The target is an IclR-ED domain-containing protein from Paraburkholderia polaris, or possibly one domain of it: MPLFRGATSKIILAYLPVYQLRATLQDYSEQIRDAGLGETWDEFTDNLRKLRKDGYAVAHGEVDRGLTGVAVPLLQDGKPKKVLGSLSYVMLDRDFDGRDMPTIIGRLRAVGARICHSISAP

The starting design is a 93-residue minibinder: DDENRAYLIIDFFRIRPGEDLPFSAPWPSPEDELDLEISAKITADPDGEIRASLSVESDDEDVDVEIEEVEQKEGFVRIKILLPEDEDEDEDD

Computed backbone of the complex, before any changes:
């Protein structure tokens, strides 16, 4: 399973349990570095914490050449929130340059909330 | 041609055996005019076999849907929805 392909993989990675993150860093250190997620445990966990705080991830050129991905987590309400997955758009780099990021992220979050609500409904 | 199309990715992970994840959501385009109604059901049989069915409805469009990746061991499913082209670049040959 490619854990580091684009924004979708990064946002999912941010919600993995610690033991899996430790193994992931040990086994895939070069790929993690190339994805911009750091080289050391402290760097890696700091980058993932930032992704969780931001609530979205962007990846440029990591999935396919010339494409940008923007992803948000699919979160069920709760304390702590429960992660079900991710939802993303993938578009040409040039289309991304002309877009309003807060608008894209807002729409992804709104649809993601609808998806999570639908799953939770009896 | 198809390489220029934008697409949506929906990932689910840690789907457990015997679990169903039905959902339905309307999906307005992030830009403007395209409205999509997405309905999906992802089922993990007790044997661990993950199946997904997805229907997408659009007023006037050529929307392609595929299960791009399934990883049975981790309970992971990736759904790709290839959005319609804006213009007519449908071409010859």
């Amino acid at each position: 399973m490619p854990l580091f392909r684009g924004a979708t993989s990064k946002i999912i990675l941010a919600y993995l349990p610690v033991y899996q993150l430790r193994a992931t860093l040990q086994d895939y250190s070069e790929q993690i570095r190339d994805a911009g997620l750091g080289e050391t445990w402290d760097e890696f966990t700091d980058n993932l914490r930032k992704l969780r705080k931001d609530g979205y991830a962007v990846a440029h050129g990591e999935v396919d050449r010339g494409l940008t991905g923007v992803a948000v987590p699919l979160l069920q309400d709760g304390k702590p929130k429960k992660v079900l997955g991710s939802l993303s758009y993938v578009m040409l780099d040039r289309d991304f340059d002309g877009r309003d990021m807060p608008t894209i992220i807002g729409r992804l979050r709104a649809v993601g909330a609808r998806i999570c609500h639908s799953i939770s409904a009896p | 041609d198809d390489e220029n199309r934008a697409y949506l990715i929906i990932d689910f992970f840690r789907i457990r055996p015997g679990e169903d994840l039905p959902f339905s959501a309307p999906w307005p385009s992030p830009e403007d005019e395209l409205d999509l109604e997405i309905s999906a059901k992802i089922t993990a049989d007790p044997d661990g076999e993950i199946r997904a069915s997805l229907s997408v409805e659009s007023d006037d469009e050529d929307v392609d849907v595929e299960i791009e990746e399934v990883e049975q061991k981790e309970g992971f499913v990736r759904i790709k929805i290839l959005l319609p082209e804006d213009e007519d670049e449908d071409e010859d040959d």

The site combines a target strand, running from Lys82 to Leu92, with a helix bearing Arg107, Arg114, Ile115 and Ile119. The binder's first strand pairs with the target strand, while its second lies along the helix. All structures and effects described here come from a prediction model, and real binding may differ.

What happens when F12R, R14V and S29A are made in the starting design?

Predicted binding is much weaker, and no reliable pose emerges. Binder Phe12 had rested against target Leu74, Ile115 and Ile119, a greasy patch that probably suits a charged arginine poorly. Binder Arg14 only grazed the target, and Ser29 made a backbone hydrogen bond to target Arg107. The blame cannot be divided among the replacements.

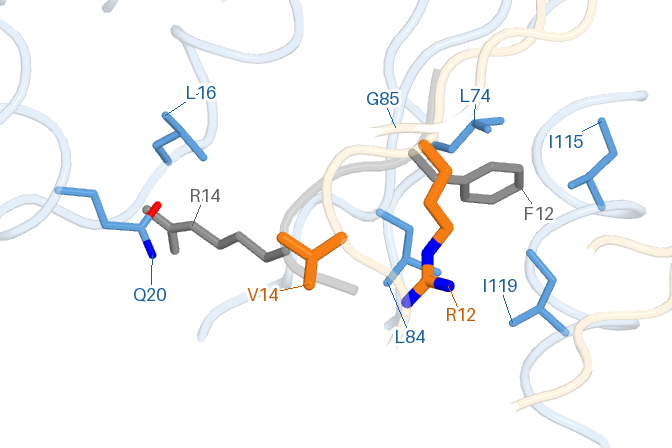
F12R and R14V near target Leu74, Ile115, Ile119 and Gln20, with old side chains gray, new ones orange and target residues blue. Each close-up shows one of several predicted models, with close polar atoms joined by dashes; the discussion ignores those that don't recur across predictions.

How does the binder fare with F12Q and F23W?

It is predicted to bind far worse, again without a dependable pose. Glutamine brings a polar amide to the hydrophobic contact made by binder Phe12, while tryptophan enlarges binder Phe23, which lay against target Ile115. Either could disturb the packing on the helix.

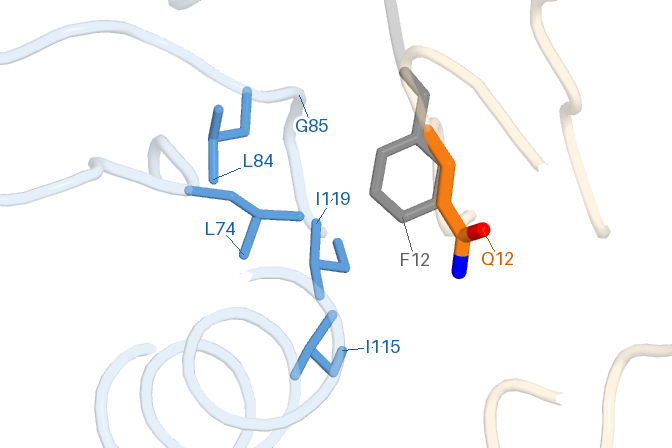
F12Q beside target Leu74, Ile115 and Ile119.

What about Y7P, I10F and A25G?

The combination is predicted to be severely damaging and yields no convincing pose. Binder Tyr7 paired its backbone with target Val90, and proline, lacking an amide hydrogen, may break that pairing. Binder Ile10, against target Leu87, also becomes bulkier, and Ala25, which brushed the helix, becomes more flexible.

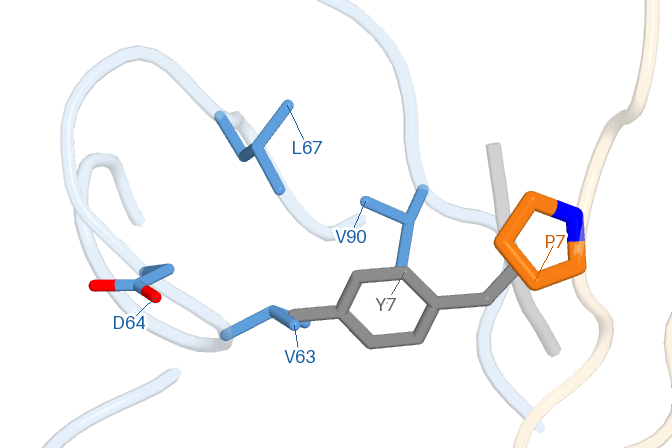
Y7P near target Leu67 and Val90.

What do Y7K and L8F do together?

They are predicted to be tolerated, with no clear gain. Binder Lys7 keeps the tyrosine's backbone bond and packing with target Val90 and adds a salt bridge to target Asp64. Binder Phe8 retains the contact with target Tyr89 and reaches Leu108. The extra contacts are not enough to displace the starting design.

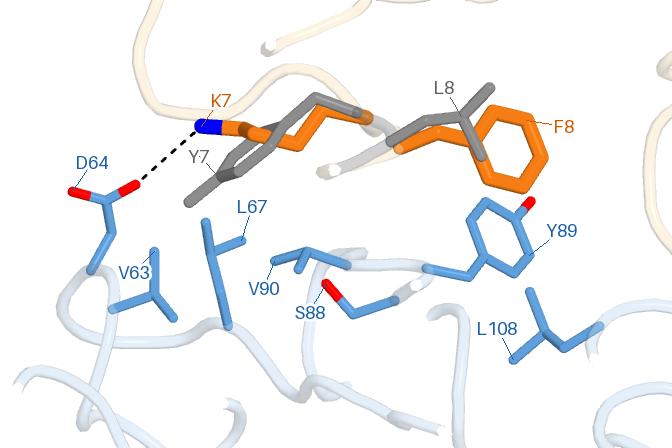
Y7K and L8F among target Asp64, Tyr89, Val90 and Leu108.

How does a candidate with F13K, R14E and L83N compare?

It is predicted to bind worse. Binder Lys13 keeps the backbone bond to target Leu84 but gives up the phenylalanine's packing on target Ile12, Val83, Leu84 and Gly85. Binder Asn83 only skims target Tyr89, where leucine had packed. Lost hydrophobic contact may outweigh the new salt bridge between binder Glu14 and target Lys82.

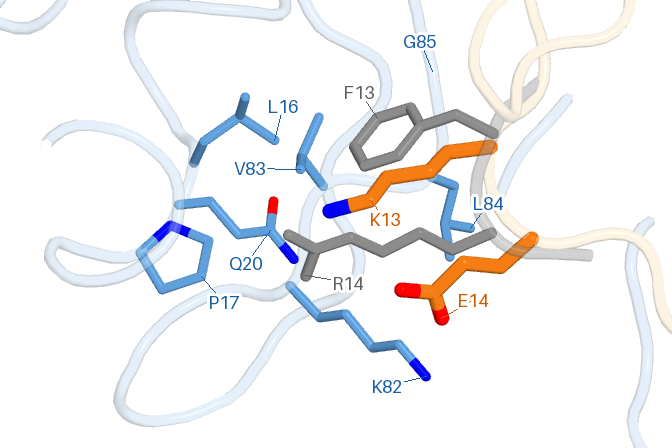
F13K and R14E near target Lys82, Val83 and Leu84.

What follows from P26R and P30E?

The pair is predicted to strengthen binding, and this candidate becomes the current lead. Binder Glu30 trades the proline's packing on target Tyr89 and backbone bond to Arg107 for a salt bridge with that arginine. Binder Arg26 merely brushes target Val111, whereas proline had packed on Arg114. Binder Ala25 and Trp27 gain contacts with the helix, so both charge pairing and a resettled strand may contribute.

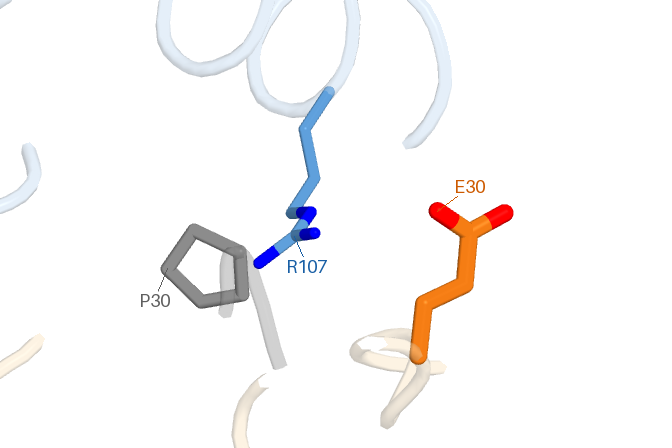
P30E beside target Arg107, with the old binder laid onto the new pose.

Do D11K, F12Y and P22K change the picture?

Predicted binding is far weaker than in the current lead. Binder Lys11 keeps the aspartate's contacts and adds others with target Ser9 and Ile12, while position 22 still hardly meets the target. Binder Tyr12, however, loses the contact with target Leu74, perhaps because its hydroxyl is unwelcome among nonpolar side chains.

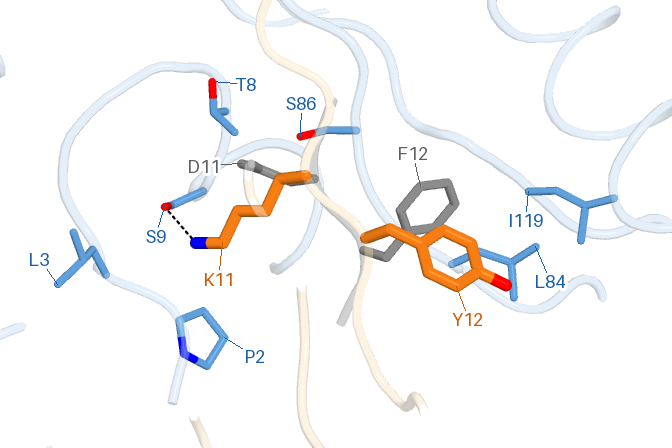
D11K and F12Y near target Thr8, Ser9, Leu84 and Ile119.

What is the effect of W27Q with D32E?

They are predicted to weaken binding sharply. Binder Trp27 spread across target Tyr89, Arg107, Leu108 and Val111, and binder Asp32 formed a salt bridge with Arg107. Neither replacement holds a lasting contact. Glutamine probably cannot stand in for the broad ring, though the lost bridge may matter too.

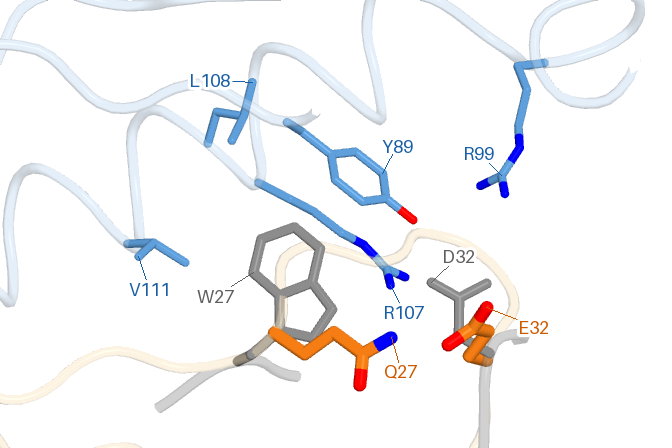
W27Q and D32E near target Tyr89, Arg99, Arg107, Leu108 and Val111.

And E19M with W27L?

This pair is predicted to be damaging. Binder position 19 has no stable target contact before or after, which points toward position 27. There, leucine just grazes target Val111 and loses the rest of the tryptophan's packing, suggesting that a side chain needs size as well as hydrophobicity to cover this surface.

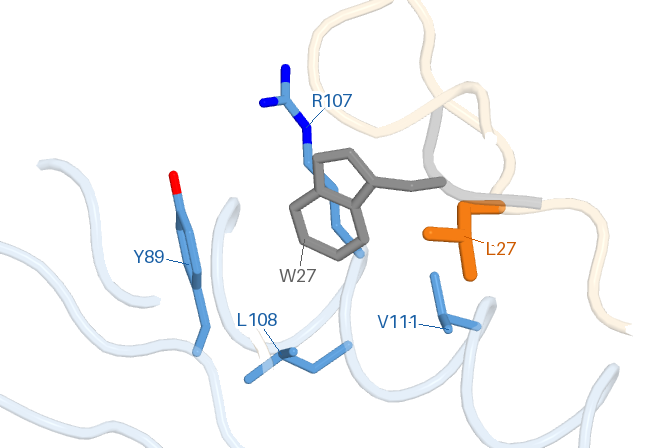
W27L facing target Tyr89, Arg107, Leu108 and Val111.

Where do F12Y and S24A leave the binder?

It is predicted to bind much worse. Binder Tyr12 touches target Ile115 and Ile119 but again misses Leu74, consistent with a poor fit for the hydroxyl. The backbone bond at binder position 24 moves from target Ser118 to Arg114, and binder Phe23 and Ala25 lose helix contacts, so the second strand may share the blame.

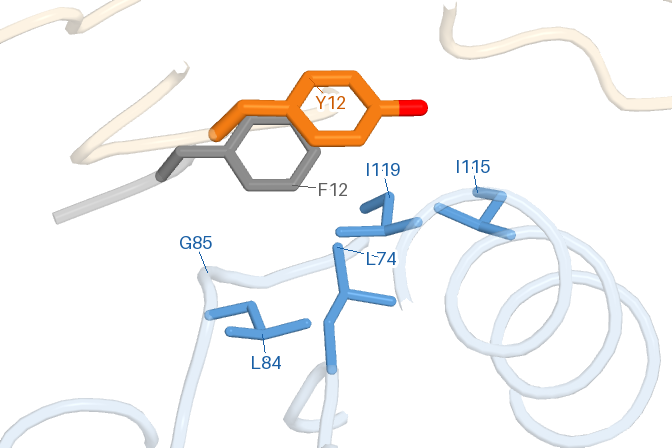
F12Y among target Leu74, Leu84, Ile115 and Ile119.

What comes of Y7W and R26E?

Predicted binding is essentially unchanged, and the current lead stays. Binder Trp7 reproduces the tyrosine's packing on target Leu67 and Val90 and its backbone bond. Binder position 26 touches the helix only lightly with either charge, which may explain why the reversal makes little difference.

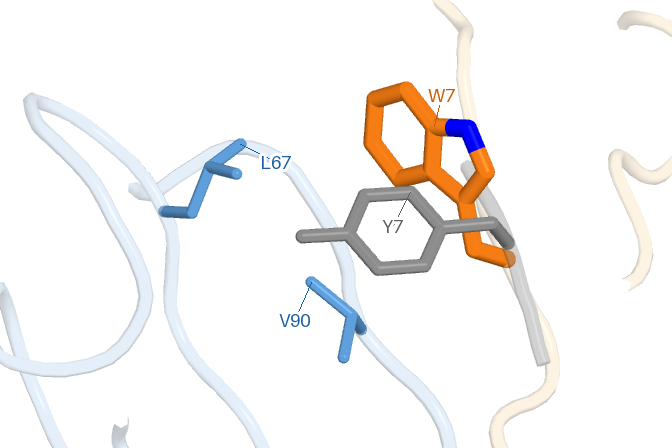
Y7W beside target Leu67 and Val90.

How do A6S, S24V and D92K perform?

They are predicted to be advantageous, and all are carried forward in the current lead. Binder Val24 keeps the serine's backbone bond to target Ser118, adds one to Ile115 and packs on Arg114 and Ser118. Valine favors extended backbones and may steady this strand. Binder Ser6 packs on target Tyr89 and Met91 as alanine did, and Lys92 makes no lasting contact, so Val24 is the likeliest contributor, though it is not tested alone.

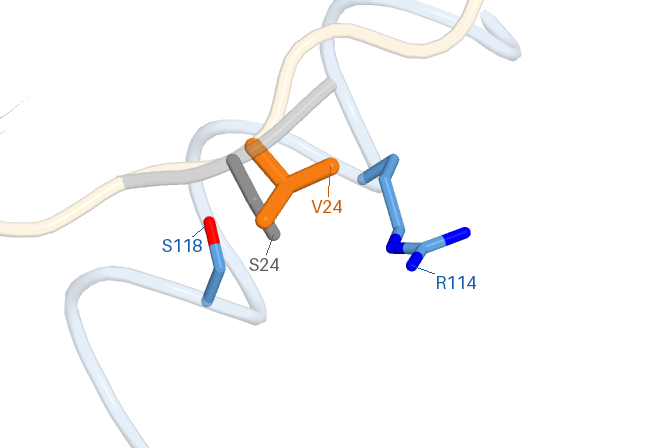
S24V beside target Arg114 and Ser118.

What happens with Y7W and F13I?

Predicted binding is weaker. Binder Trp7 keeps its hold on target Val90 and adds Leu67. Binder Ile13 retains target Ile12 and the backbone bond to Leu84 but sheds the ring's other packing. Elsewhere, binder Val24 loses its bond to target Ile115, and the salt bridge from binder Glu33 to target Arg107 disappears. The cause could lie in any of these losses.

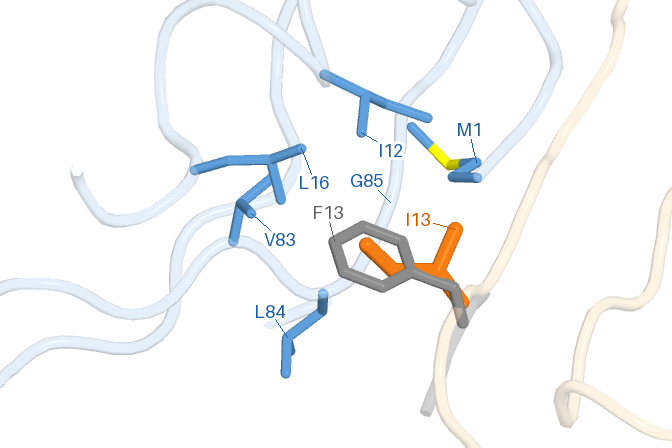
F13I near target Ile12, Val83, Leu84 and Gly85.

What about Y7N, F13M and R78L?

This candidate is predicted to bind far worse. Binder Asn7 keeps the backbone bond to target Val90 but no longer packs on it, possibly because it is too short. Binder Met13 preserves most of the phenylalanine's contacts and adds target Leu16, while Leu78 loses a faint touch on target Thr8. The bridge from binder Glu30 to target Arg107 also goes.

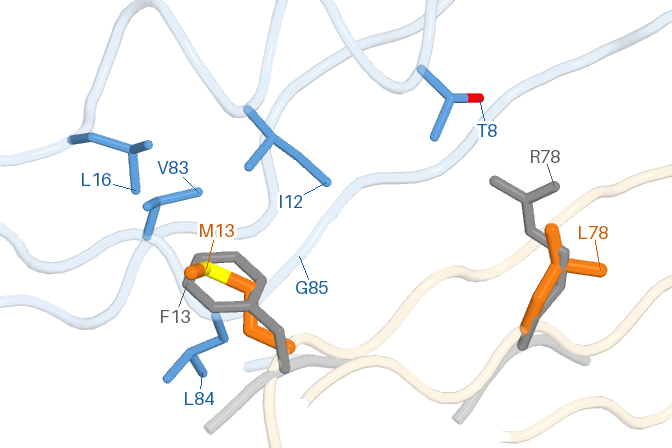
F13M and R78L near target Thr8, Ile12, Leu16 and Leu84.

Do I9V, A25L and E71K make a difference?

They are predicted to be tolerated but bring no benefit, so none is kept. Binder Val9 preserves the backbone bond to target Ser88. Binder Leu25 extends the alanine's packing from target Ile115 to Val111, and Lys71 drops a marginal contact with target Met1. Lost contacts at binder Ser6, Ile10 and Val24 may offset the added packing.

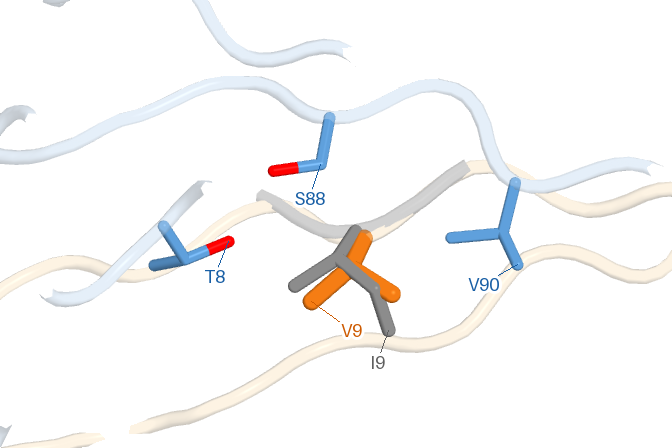
I9V near target Thr8, Ser88 and Val90.

What results from F13I with P28E?

Predicted binding is stronger, and both replacements enter the current lead. Binder Ile13 again packs only on target Ile12 while keeping its backbone bond to Leu84. Binder Glu28 exchanges the proline's packing on target Arg107 for a backbone hydrogen bond. Binder Glu31 gains salt bridges to target Arg99 and Arg107, and binder Asp32 gains one to Arg99. Since F13I also appears in a losing candidate, a rearranged acidic loop is the more plausible explanation.

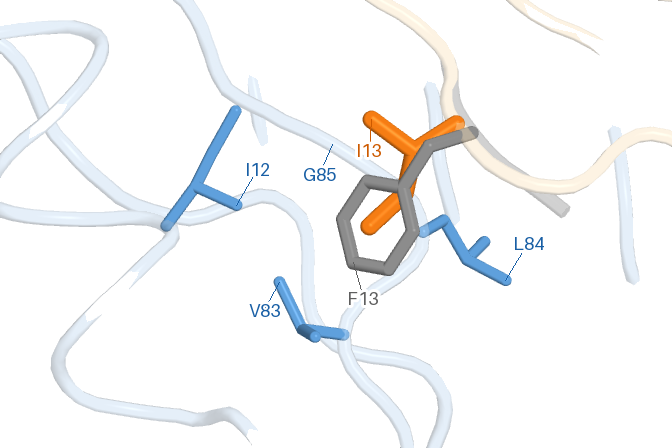
F13I beside target Ile12, Val83, Leu84 and Gly85.

How do D11H and R78T fare?

They are predicted to weaken binding, leaving the current lead in place. Binder His11 keeps the aspartate's contacts with target Thr8 and Ser86 and adds Ile12, while binder Thr78 loses only a glancing contact with Thr8. These contacts do not explain the decline.

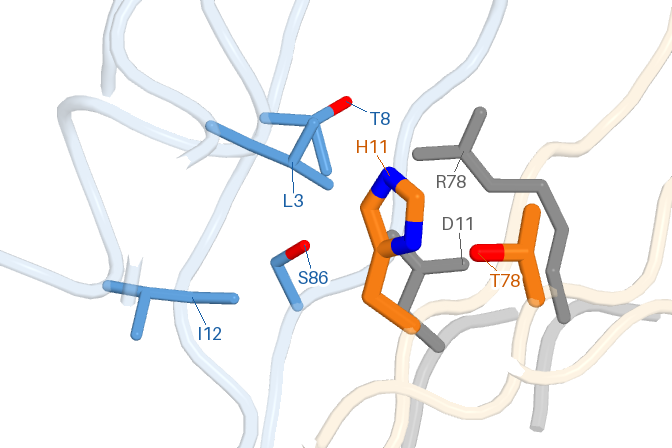
D11H and R78T near target Thr8, Ile12 and Ser86.

The best design carries A6S, F13I, S24V, P26R, P28E, P30E and D92K, and is predicted to bind far better than the start: DDENRSYLIIDFIRIRPGEDLPFVARWESEEDELDLEISAKITADPDGEIRASLSVESDDEDVDVEIEEVEQKEGFVRIKILLPEDEDEDEKD

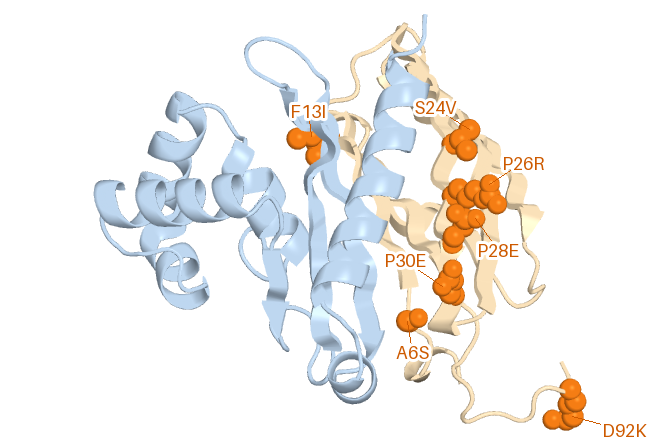
The whole final complex, with the target pale blue, the binder pale orange and side chains that differ from the start as orange spheres.

The predictions favor a binder strand whose positions 7, 9, 11 and 13 pair with the backbone of target Val90, Ser88, Ser86 and Leu84. Position 7 accepts tyrosine, tryptophan or lysine, all long enough to pack on Val90, and position 13 can be phenylalanine or isoleucine. The main hydrophobic anchors appear to be binder Phe12, against target Leu74, Ile115 and Ile119, and binder Trp27, against target Tyr89, Arg107 and Leu108. Between them, binder Phe23, Val24 and Ala25 follow the helix, and an acidic stretch from position 28 to 32 complements target Arg99 and Arg107.

The modelled outcomes argue against polar groups at binder position 12, even tyrosine's hydroxyl, against smaller side chains at 27, against proline or asparagine at 7, and against replacing Asp11. Because replacements always come in groups, these preferences remain inferences, best supported at positions 12 and 27.